The target is mitochondrial L-threonine 3-dehydrogenase from Eumetazoa: MQYYHHKFGVDFRSLRLPGVISGDTAPGGGTTDYAVSIFDHALQSGHFDCYLRSDTMLPMIYIKDCLRAIVEMLEAPEELLGLRTYNINAVSFNPEEIAKAIKKYVPEFTVDYQPDERQSIADSWPKRLDDSQAREDWNWNHKYDMDALVQVMLEVVGKRLGLSTSTSTSTTKASGVQ

The starting design is a 69-residue minibinder: MEITKVLVLVADEESRRLAERIFSEDEAEIVSSGEELRRSVRALGGRARVLFVIRGDEAAARRFLESLQ

In silico complex, binder last:
Amino acid sequence: MQYYHHKFGVDFRSLRLPGVISGDTAPGGGTTDYAVSIFDHALQSGHFDCYLRSDTMLPMIYIKDCLRAIVEMLEAPEELLGLRTYNINAVSFNPEEIAKAIKKYVPEFTVDYQPDERQSIADSWPKRLDDSQAREDWNWNHKYDMDALVQVMLEVVGKRLGLSTSTSTSTTKASGVQ
Amino acid sequence: MEITKVLVLVADEESRRLAERIFSEDEAEIVSSGEELRRSVRALGGRARVLFVIRGDEAAARRFLESLQ
Repeated sequence: MQYYHHKFGVDFRSLRLPGVISGDTAPGGGTTDYAVSIFDHALQSGHFDCYLRSDTMLPMIYIKDCLRAIVEMLEAPEELLGLRTYNINAVSFNPEEIAKAIKKYVPEFTVDYQPDERQSIADSWPKRLDDSQAREDWNWNHKYDMDALVQVMLEVVGKRLGLSTSTSTSTTKASGVQ
Repeated sequence: MEITKVLVLVADEESRRLAERIFSEDEAEIVSSGEELRRSVRALGGRARVLFVIRGDEAAARRFLESLQ
């Protein structure tokens, strides 16, 4: 609602985000965090026990698209805003779809589905976020589709886990830099 | 001259952590209550741009906004 824009007499904007995916930190136990955990497990054990049903559709965005959306919305001239609240989306997918996309790069990867209490939370979320107004009003457009997301997550998570060491014959580990 | 200050309104700890990853203290002030928001806007003489970041359940976000009255 636009109530707070009028009540505070200030430029009040709201941005609704999908599930945000980042490989920079270890995954939490949240409902959308399966979409981060799946990469850790694919690269470590090759197997993931997913806590959502295989067909659980959720909207998602890679962290770099998320950060850019926030900046672009804040920088948008107020006169271009036809709304005071915008949805942002990038890619909607279910666990089976992202698992299949990962298998292109990790052919031995397997997934079992064992839904728990988080399933009801996921079922309460929207399956889609219609971001067409943001695309029209301030030229929002995501840059990471599912394949790009999978590639960057495998790279970033692999580095975080120390798995990107090459086939070289003698490799000294890089020093720990904080 | 007048410079528009950015205030980021967050409803929960997850949203706060996201905002903290995006903005340094010099770029934006993060607020989590109506009292904080009103105080900061008043101190700036109304020269503020407020961003509310909504994650997850839309009904919870609506309830939070209503609680700011």

The site is an exposed target strand, D11 to L17, flanked by helices. The binder's third strand pairs with it through backbone hydrogen bonds. On one side, the binder's first helix lies against target C66, L67 and I70; on the other, its second and third helices reach target F8 and Y4.

All structures and binding effects described here are computed predictions, not laboratory measurements. Each mutant is made from, and compared with, the parent, meaning the best design so far. Mutations are always in the binder.

## Mutant 1

What does I54Q/E58T/L68Y do? Strand residue I54 pairs with target L15 and L17, while E58 and L68 in the third helix touch target R16 and Y4, respectively.

Result: The mutant is predicted to bind much more weakly. Q54 keeps the pairing and adds a hydrogen bond to target S14, and Y68 makes a backbone hydrogen bond to target Y4, but T58 loses target R16. That loss may contribute, though the mutations cannot be separated.

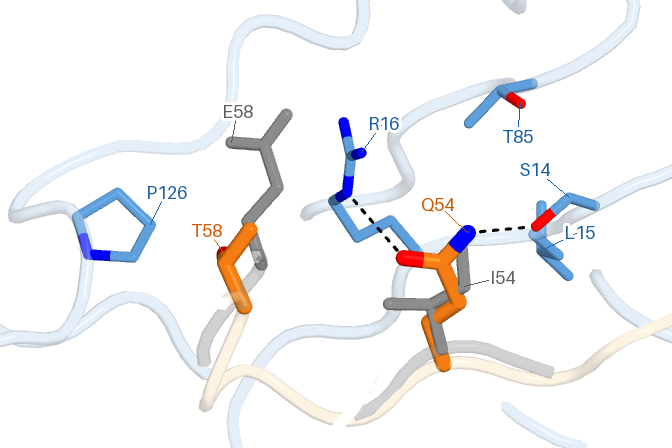
I54Q and E58T near target S14, L15 and R16, with old side chains gray, new ones orange and target residues blue. Only one of the repeated predictions is pictured each time, with dashes for its possible hydrogen bonds; the discussion ignores those that don't recur across predictions.

## Mutant 2

How does A11L/E25R/A48V fare? Loop residues A11 and E25 have no lasting target contact, and A48, in the third strand, grazes target V10 and D11.

Result: It is expected to enhance affinity and becomes the parent. V48 makes a backbone hydrogen bond with target D11, and binder R47 gains a salt bridge to target E78. Valine favors strands and may extend the pairing, although L11 and R25, still away from the target, could help indirectly.

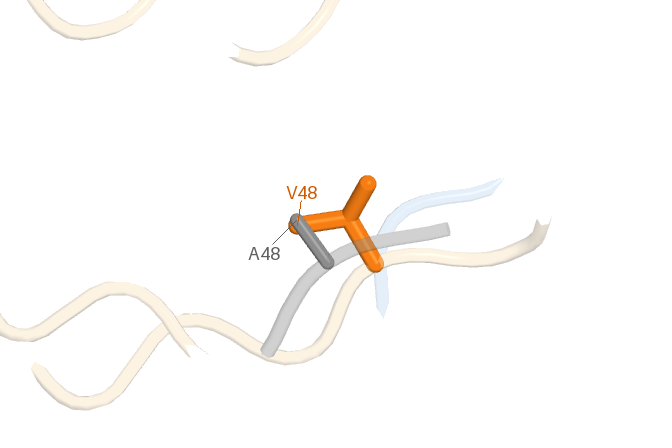
A48V, with no target residue near enough to be shown.

## Mutant 3

What follows from V48S/I54L/E58I? V48 and I54 pair with the target strand, and E58 forms a salt bridge with target R16.

Result: Predicted binding is far weaker, and the binder cannot be placed reliably. Serine and leucine favor strands less than the residues they replace, and isoleucine cannot form a salt bridge, so each could be responsible.

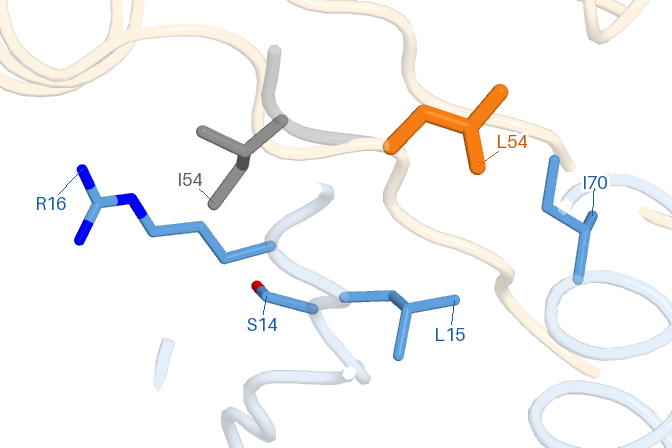
I54L overlaid on the parent's pose, near target S14, L15, R16 and I70.

## Mutant 4

What about L37A/V48R/F52G? L37 in the second helix brushes target Y4 and F12, V48 pairs with target D11, and strand residue F52 rests on target F12 and S14.

Result: This mutant is far inferior by the score, with no dependable binding arrangement. Glycine removes an aromatic ring and makes the strand more flexible, a plausible cause alongside the other two changes.

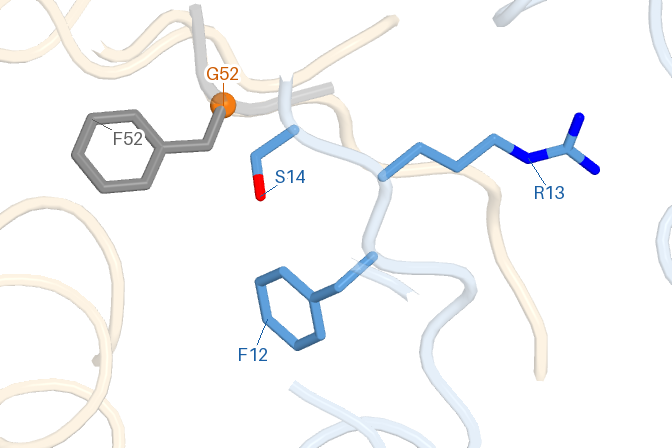
F52G beside target F12, R13 and S14.

## Mutant 5

How does R47A/F52I/R55L compare? Loop residue R47 forms a salt bridge with target E78, F52 covers target F12 and S14, and loop residue R55 touches target L17 and V20.

Result: It is expected to reduce affinity sharply. I52 keeps the same partners, but A47 loses the salt bridge and L55 retains only target L17. Thinner packing and lost charge may both matter.

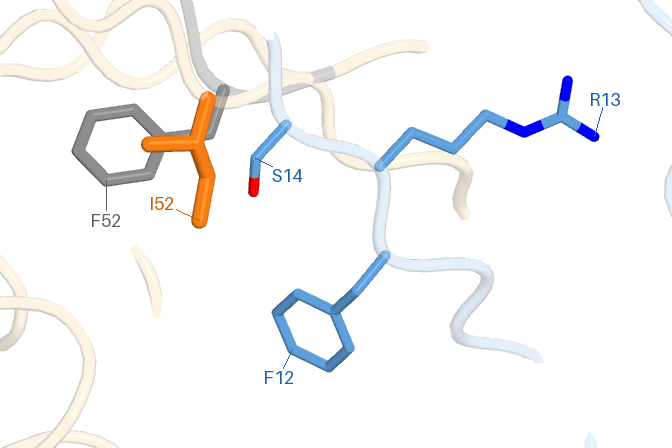
F52I against target F12, R13 and S14.

## Mutant 6

What happens with F23N? F23, in the loop after the first helix, lies against target I70 and L74.

Result: The mutant is predicted to bind more tightly and is carried forward. N23 makes no lasting target contact, but binder L18 now reaches target I70 and binder L51 reaches target M73, while some packing on target L74 is lost. Removing the bulky ring may let its neighbors settle better.

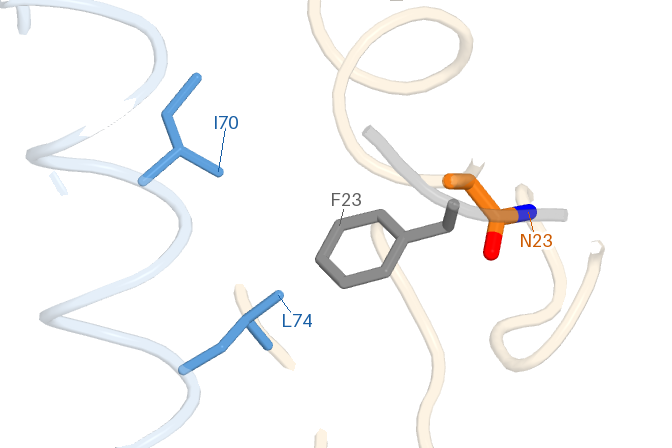
F23N near target I70 and L74.

## Mutant 7

What is the effect of V50F? V50 pairs with target D11 and R13, and its side chain meets target V10 and F12.

Result: Binding is predicted to be much weaker. The binder adopts a different pose, with F50 against target R16. The ring probably fits the original position less easily than compact valine.

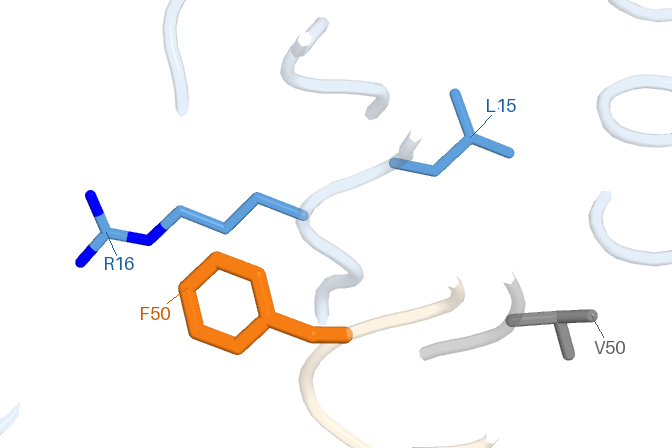
V50F near target L15 and R16, with the parent overlaid on the new pose.

## Mutant 8

Where does V6A/V50P/L51P lead? V6 in the first strand skims target L74, V50 pairs with the target strand, and L51 contacts target R13, S14, M73 and L74.

Result: By the score it is far inferior, and no reliable complex emerges. Proline lacks the backbone NH needed for strand pairing, so consecutive prolines probably disrupt the binding edge.

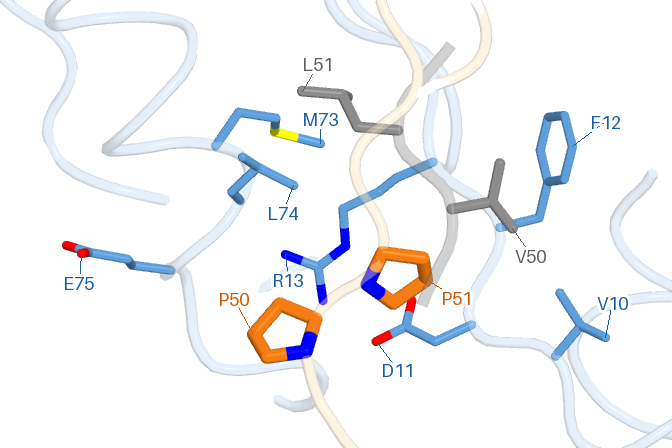
V50P and L51P overlaid on the parent's pose, near target D11, F12, R13 and L74.

## Mutant 9

What does L51Y/E58D/L68F change? L51 sits between the target strand and target M73 and L74, E58 pairs with the charge of target R16, and L68 lightly touches target Y4.

Result: A large drop in affinity is expected, and the binder's placement is uncertain. Tyrosine may be too large for the space at position 51, but its effect is not isolated.

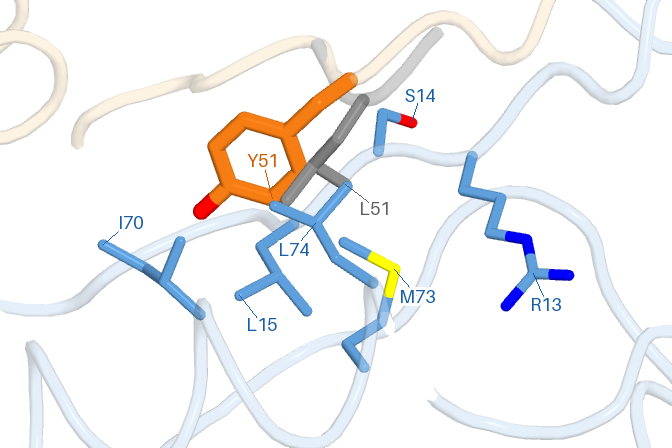
L51Y among target R13, S14, M73 and L74.

## Mutant 10

How does G56P perform? G56, in the loop after the third strand, makes only glancing contact with target W125.

Result: It is predicted to bind more weakly. P56 gains packing against target P18 and W125, but binder L9, L51 and R55 lose target F12, M73 and L17, respectively. A stiffer loop may buy local contact at the expense of the wider fit.

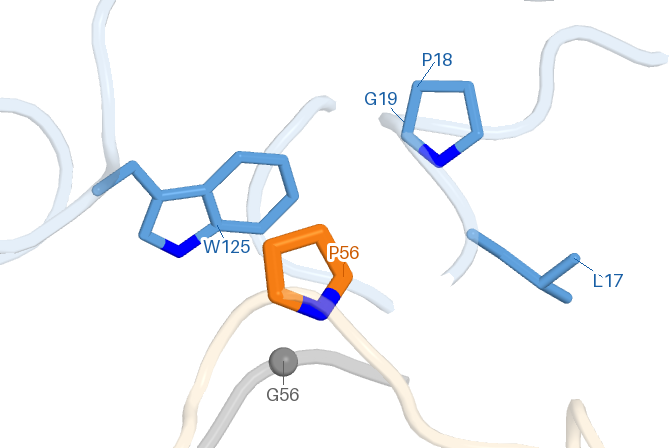
G56P beside target L17, P18 and W125.

## Mutant 11

What comes of R21E/N23F/F52I? R21 in the first helix forms a salt bridge with target D24, N23 is free of the target, and F52 lies on target F12 and S14.

Result: The combination is expected to reduce affinity greatly. E21 loses the salt bridge, while I52 keeps its partners. F23 returns to target I70 and L74, and binder L18 loses target I70, consistent with the ring competing for that surface.

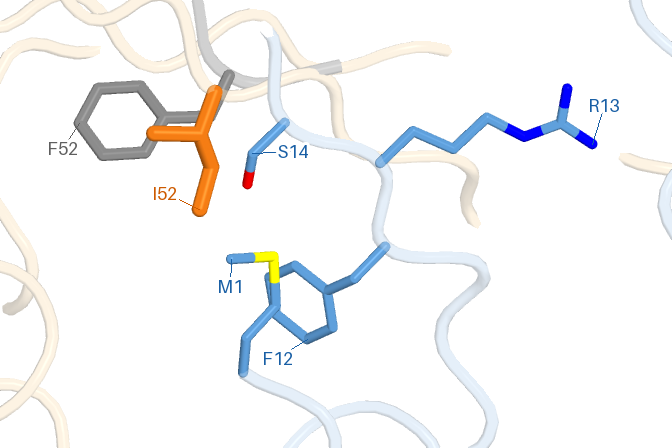
F52I near target M1, F12, R13 and S14.

## Mutant 12

And I3R/V50Y/I54Q? I3, near the binder's N-terminus, grazes target D11, while V50 and I54 both pair with the target strand.

Result: Much weaker binding is predicted, with no trustworthy pose. An aromatic ring at position 50 is a reasonable suspect given V50F, though the other mutations may add to the cost.

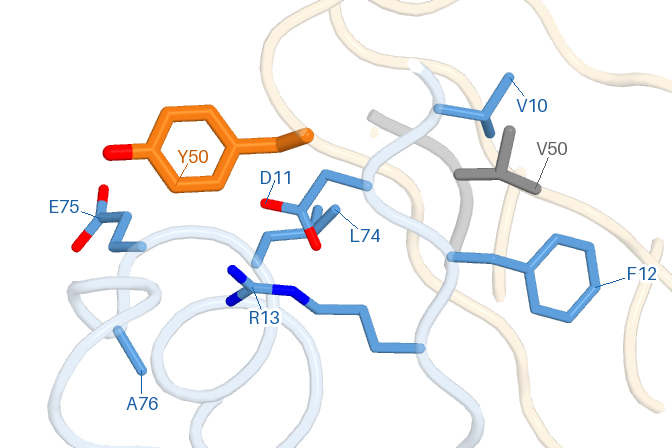
V50Y overlaid on the parent's pose, near target V10, D11, F12 and R13.

## Mutant 13

What does S24R/G34A/L37I bring? Loop residue S24 and second-helix residue G34 have no stable target contact, and L37 only brushes target F12.

Result: The mutant is superior by the score and becomes the parent. I37 and binder V41 now rest against target Y4, although the salt bridge from binder R47 to target E78 disappears. R24 and A34 stay off the target. Alanine may steady the helix while isoleucine improves its fit.

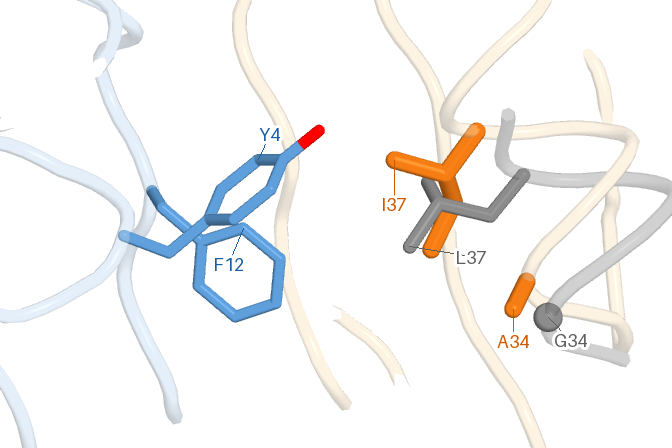
L37I and G34A with target Y4 and F12.

## Mutant 14

How does G45R/R55I/E58D turn out? Loop residue G45 skims target V10, R55 touches target L17, and E58 both leans on target R16 and forms a salt bridge with it.

Result: It is predicted to bind far more weakly. R45 finds no steady partner, I55 only grazes the target, and D58 keeps the salt bridge without the packing. The pose shifts, separating binder R21 from target D24. Keeping the charge at position 58 seems insufficient in this combination.

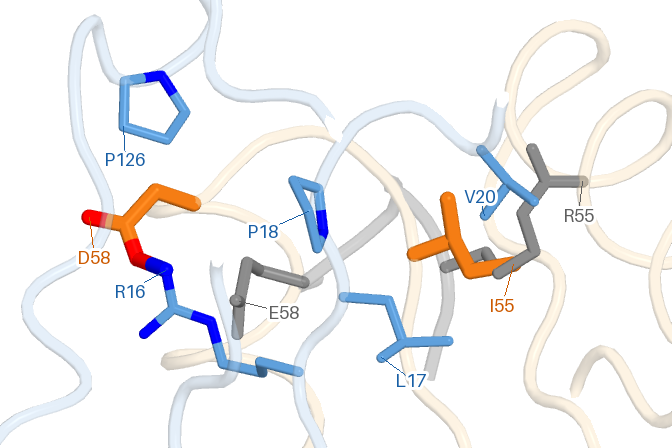
R55I and E58D near target R16, L17 and P18.

## Mutant 15

What does V48K do alone? V48 shares a backbone hydrogen bond with target D11.

Result: Expected affinity falls steeply, and the binder has no well-defined placement. Although lysine could in principle attract target D11, this position appears to prefer a compact, nonpolar residue that supports the strand.

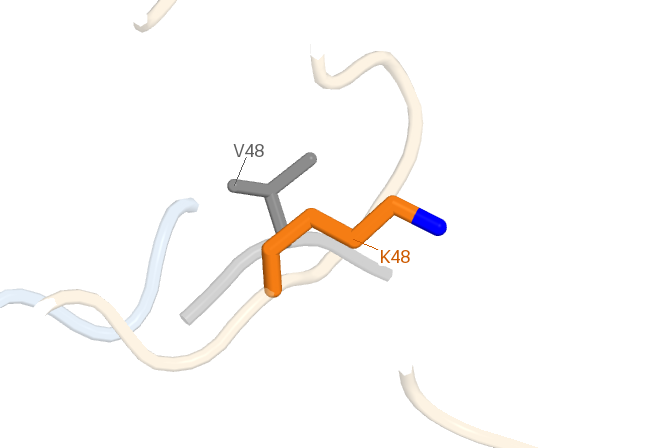
V48K, with no target residue close enough to appear.

## Mutant 16

What is the outcome of L18F/V48P/V50S? L18 in the first helix contacts target V20, C66 and I70, while V48 and V50 pair with the target strand.

Result: The mutant is far inferior by the score and yields no convincing complex. Losing both valines probably undermines the strand, and the role of F18 remains unclear.

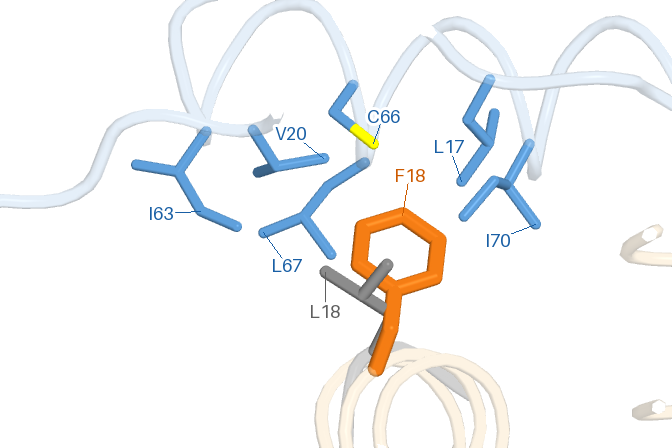
L18F overlaid on the parent's pose, among target V20, C66, L67 and I70.

## Mutant 17

How does I22V/V50F/E58S behave? I22 in the first helix touches target L67, I70 and V71, V50 meets target F12, and E58 engages target R16.

Result: Predicted binding is much weaker. V22 keeps its partners and F50 preserves the strand pairing this time, but S58 loses the salt bridge, and binder L65 and L68 lose target F12. The new ring may crowd the third helix away.

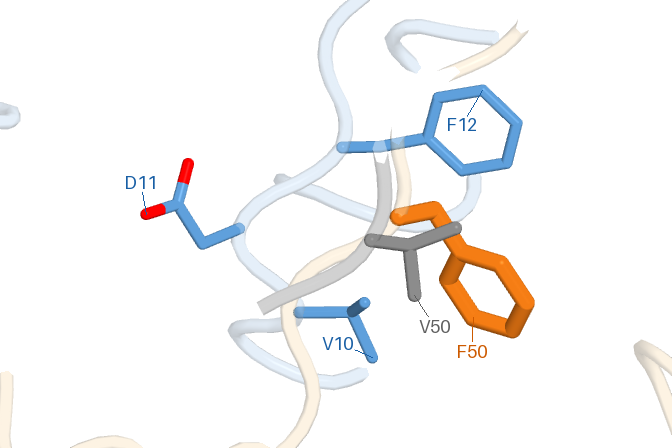
V50F beside target V10, D11 and F12.

## Mutant 18

What does V41I do? V41 in the second helix lies against target Y4 and V10.

Result: Predicted affinity is essentially unchanged, so the parent stays. I41 keeps both partners and also reaches target F8, suggesting room for an extra methyl group but little benefit from it.

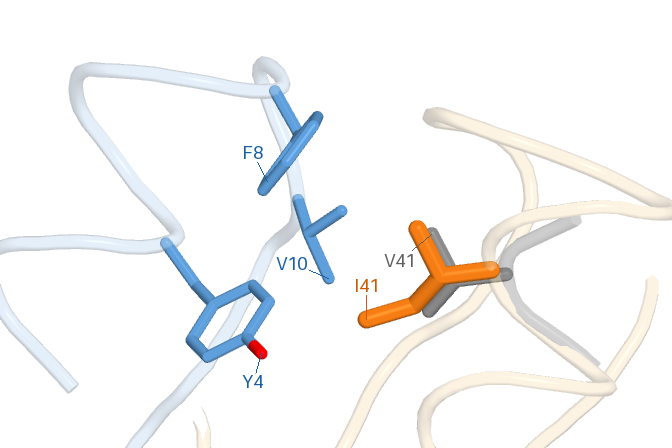
V41I with target Y4, F8 and V10.

## What does this target want from a binder?

The best design is mutant 13, which carries A11L/F23N/S24R/E25R/G34A/L37I/A48V and is predicted to bind much more tightly than the start: MEITKVLVLVLDEESRRLAERINRRDEAEIVSSAEEIRRSVRALGGRVRVLFVIRGDEAAARRFLESLQ

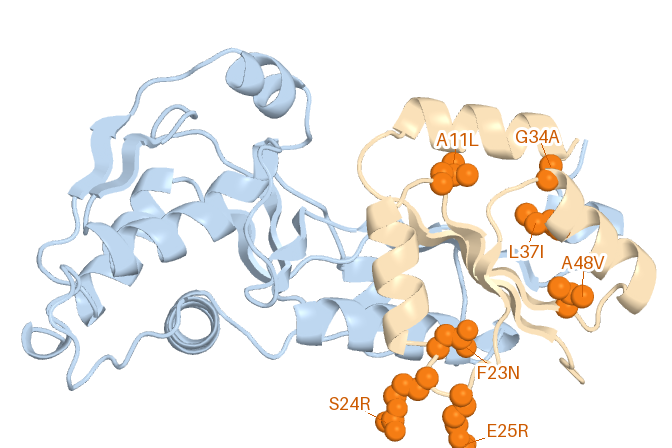
The final complex, with the target pale blue, the binder pale orange and side chains that differ from the start as orange spheres.

The predictions favor a binder strand, positions 48 to 54, paired along target D11 to L17. It does best with compact, branched valines at 48 and 50, leucine at 51, phenylalanine at 52 against target F12, and isoleucine at 54. Single mutations support the valines, while the other preferences rest on combined changes.

On one flank, aliphatic binder residues L18 and I22 cover the target helix around I70, and small, polar asparagine is preferred to phenylalanine at binder position 23. On the other, hydrophobic binder residues I37, V41, L65 and L68 cover the patch around target Y4 and F12. Binder R21 and E58 supply charges complementary to target D24 and R16, though neither is tested alone.

The predictions disfavor lysine at 48, an aromatic ring at 50 and proline at 56, as well as combinations that put proline or glycine into the pairing strand. An added contact is not enough in itself, especially when it costs contacts elsewhere.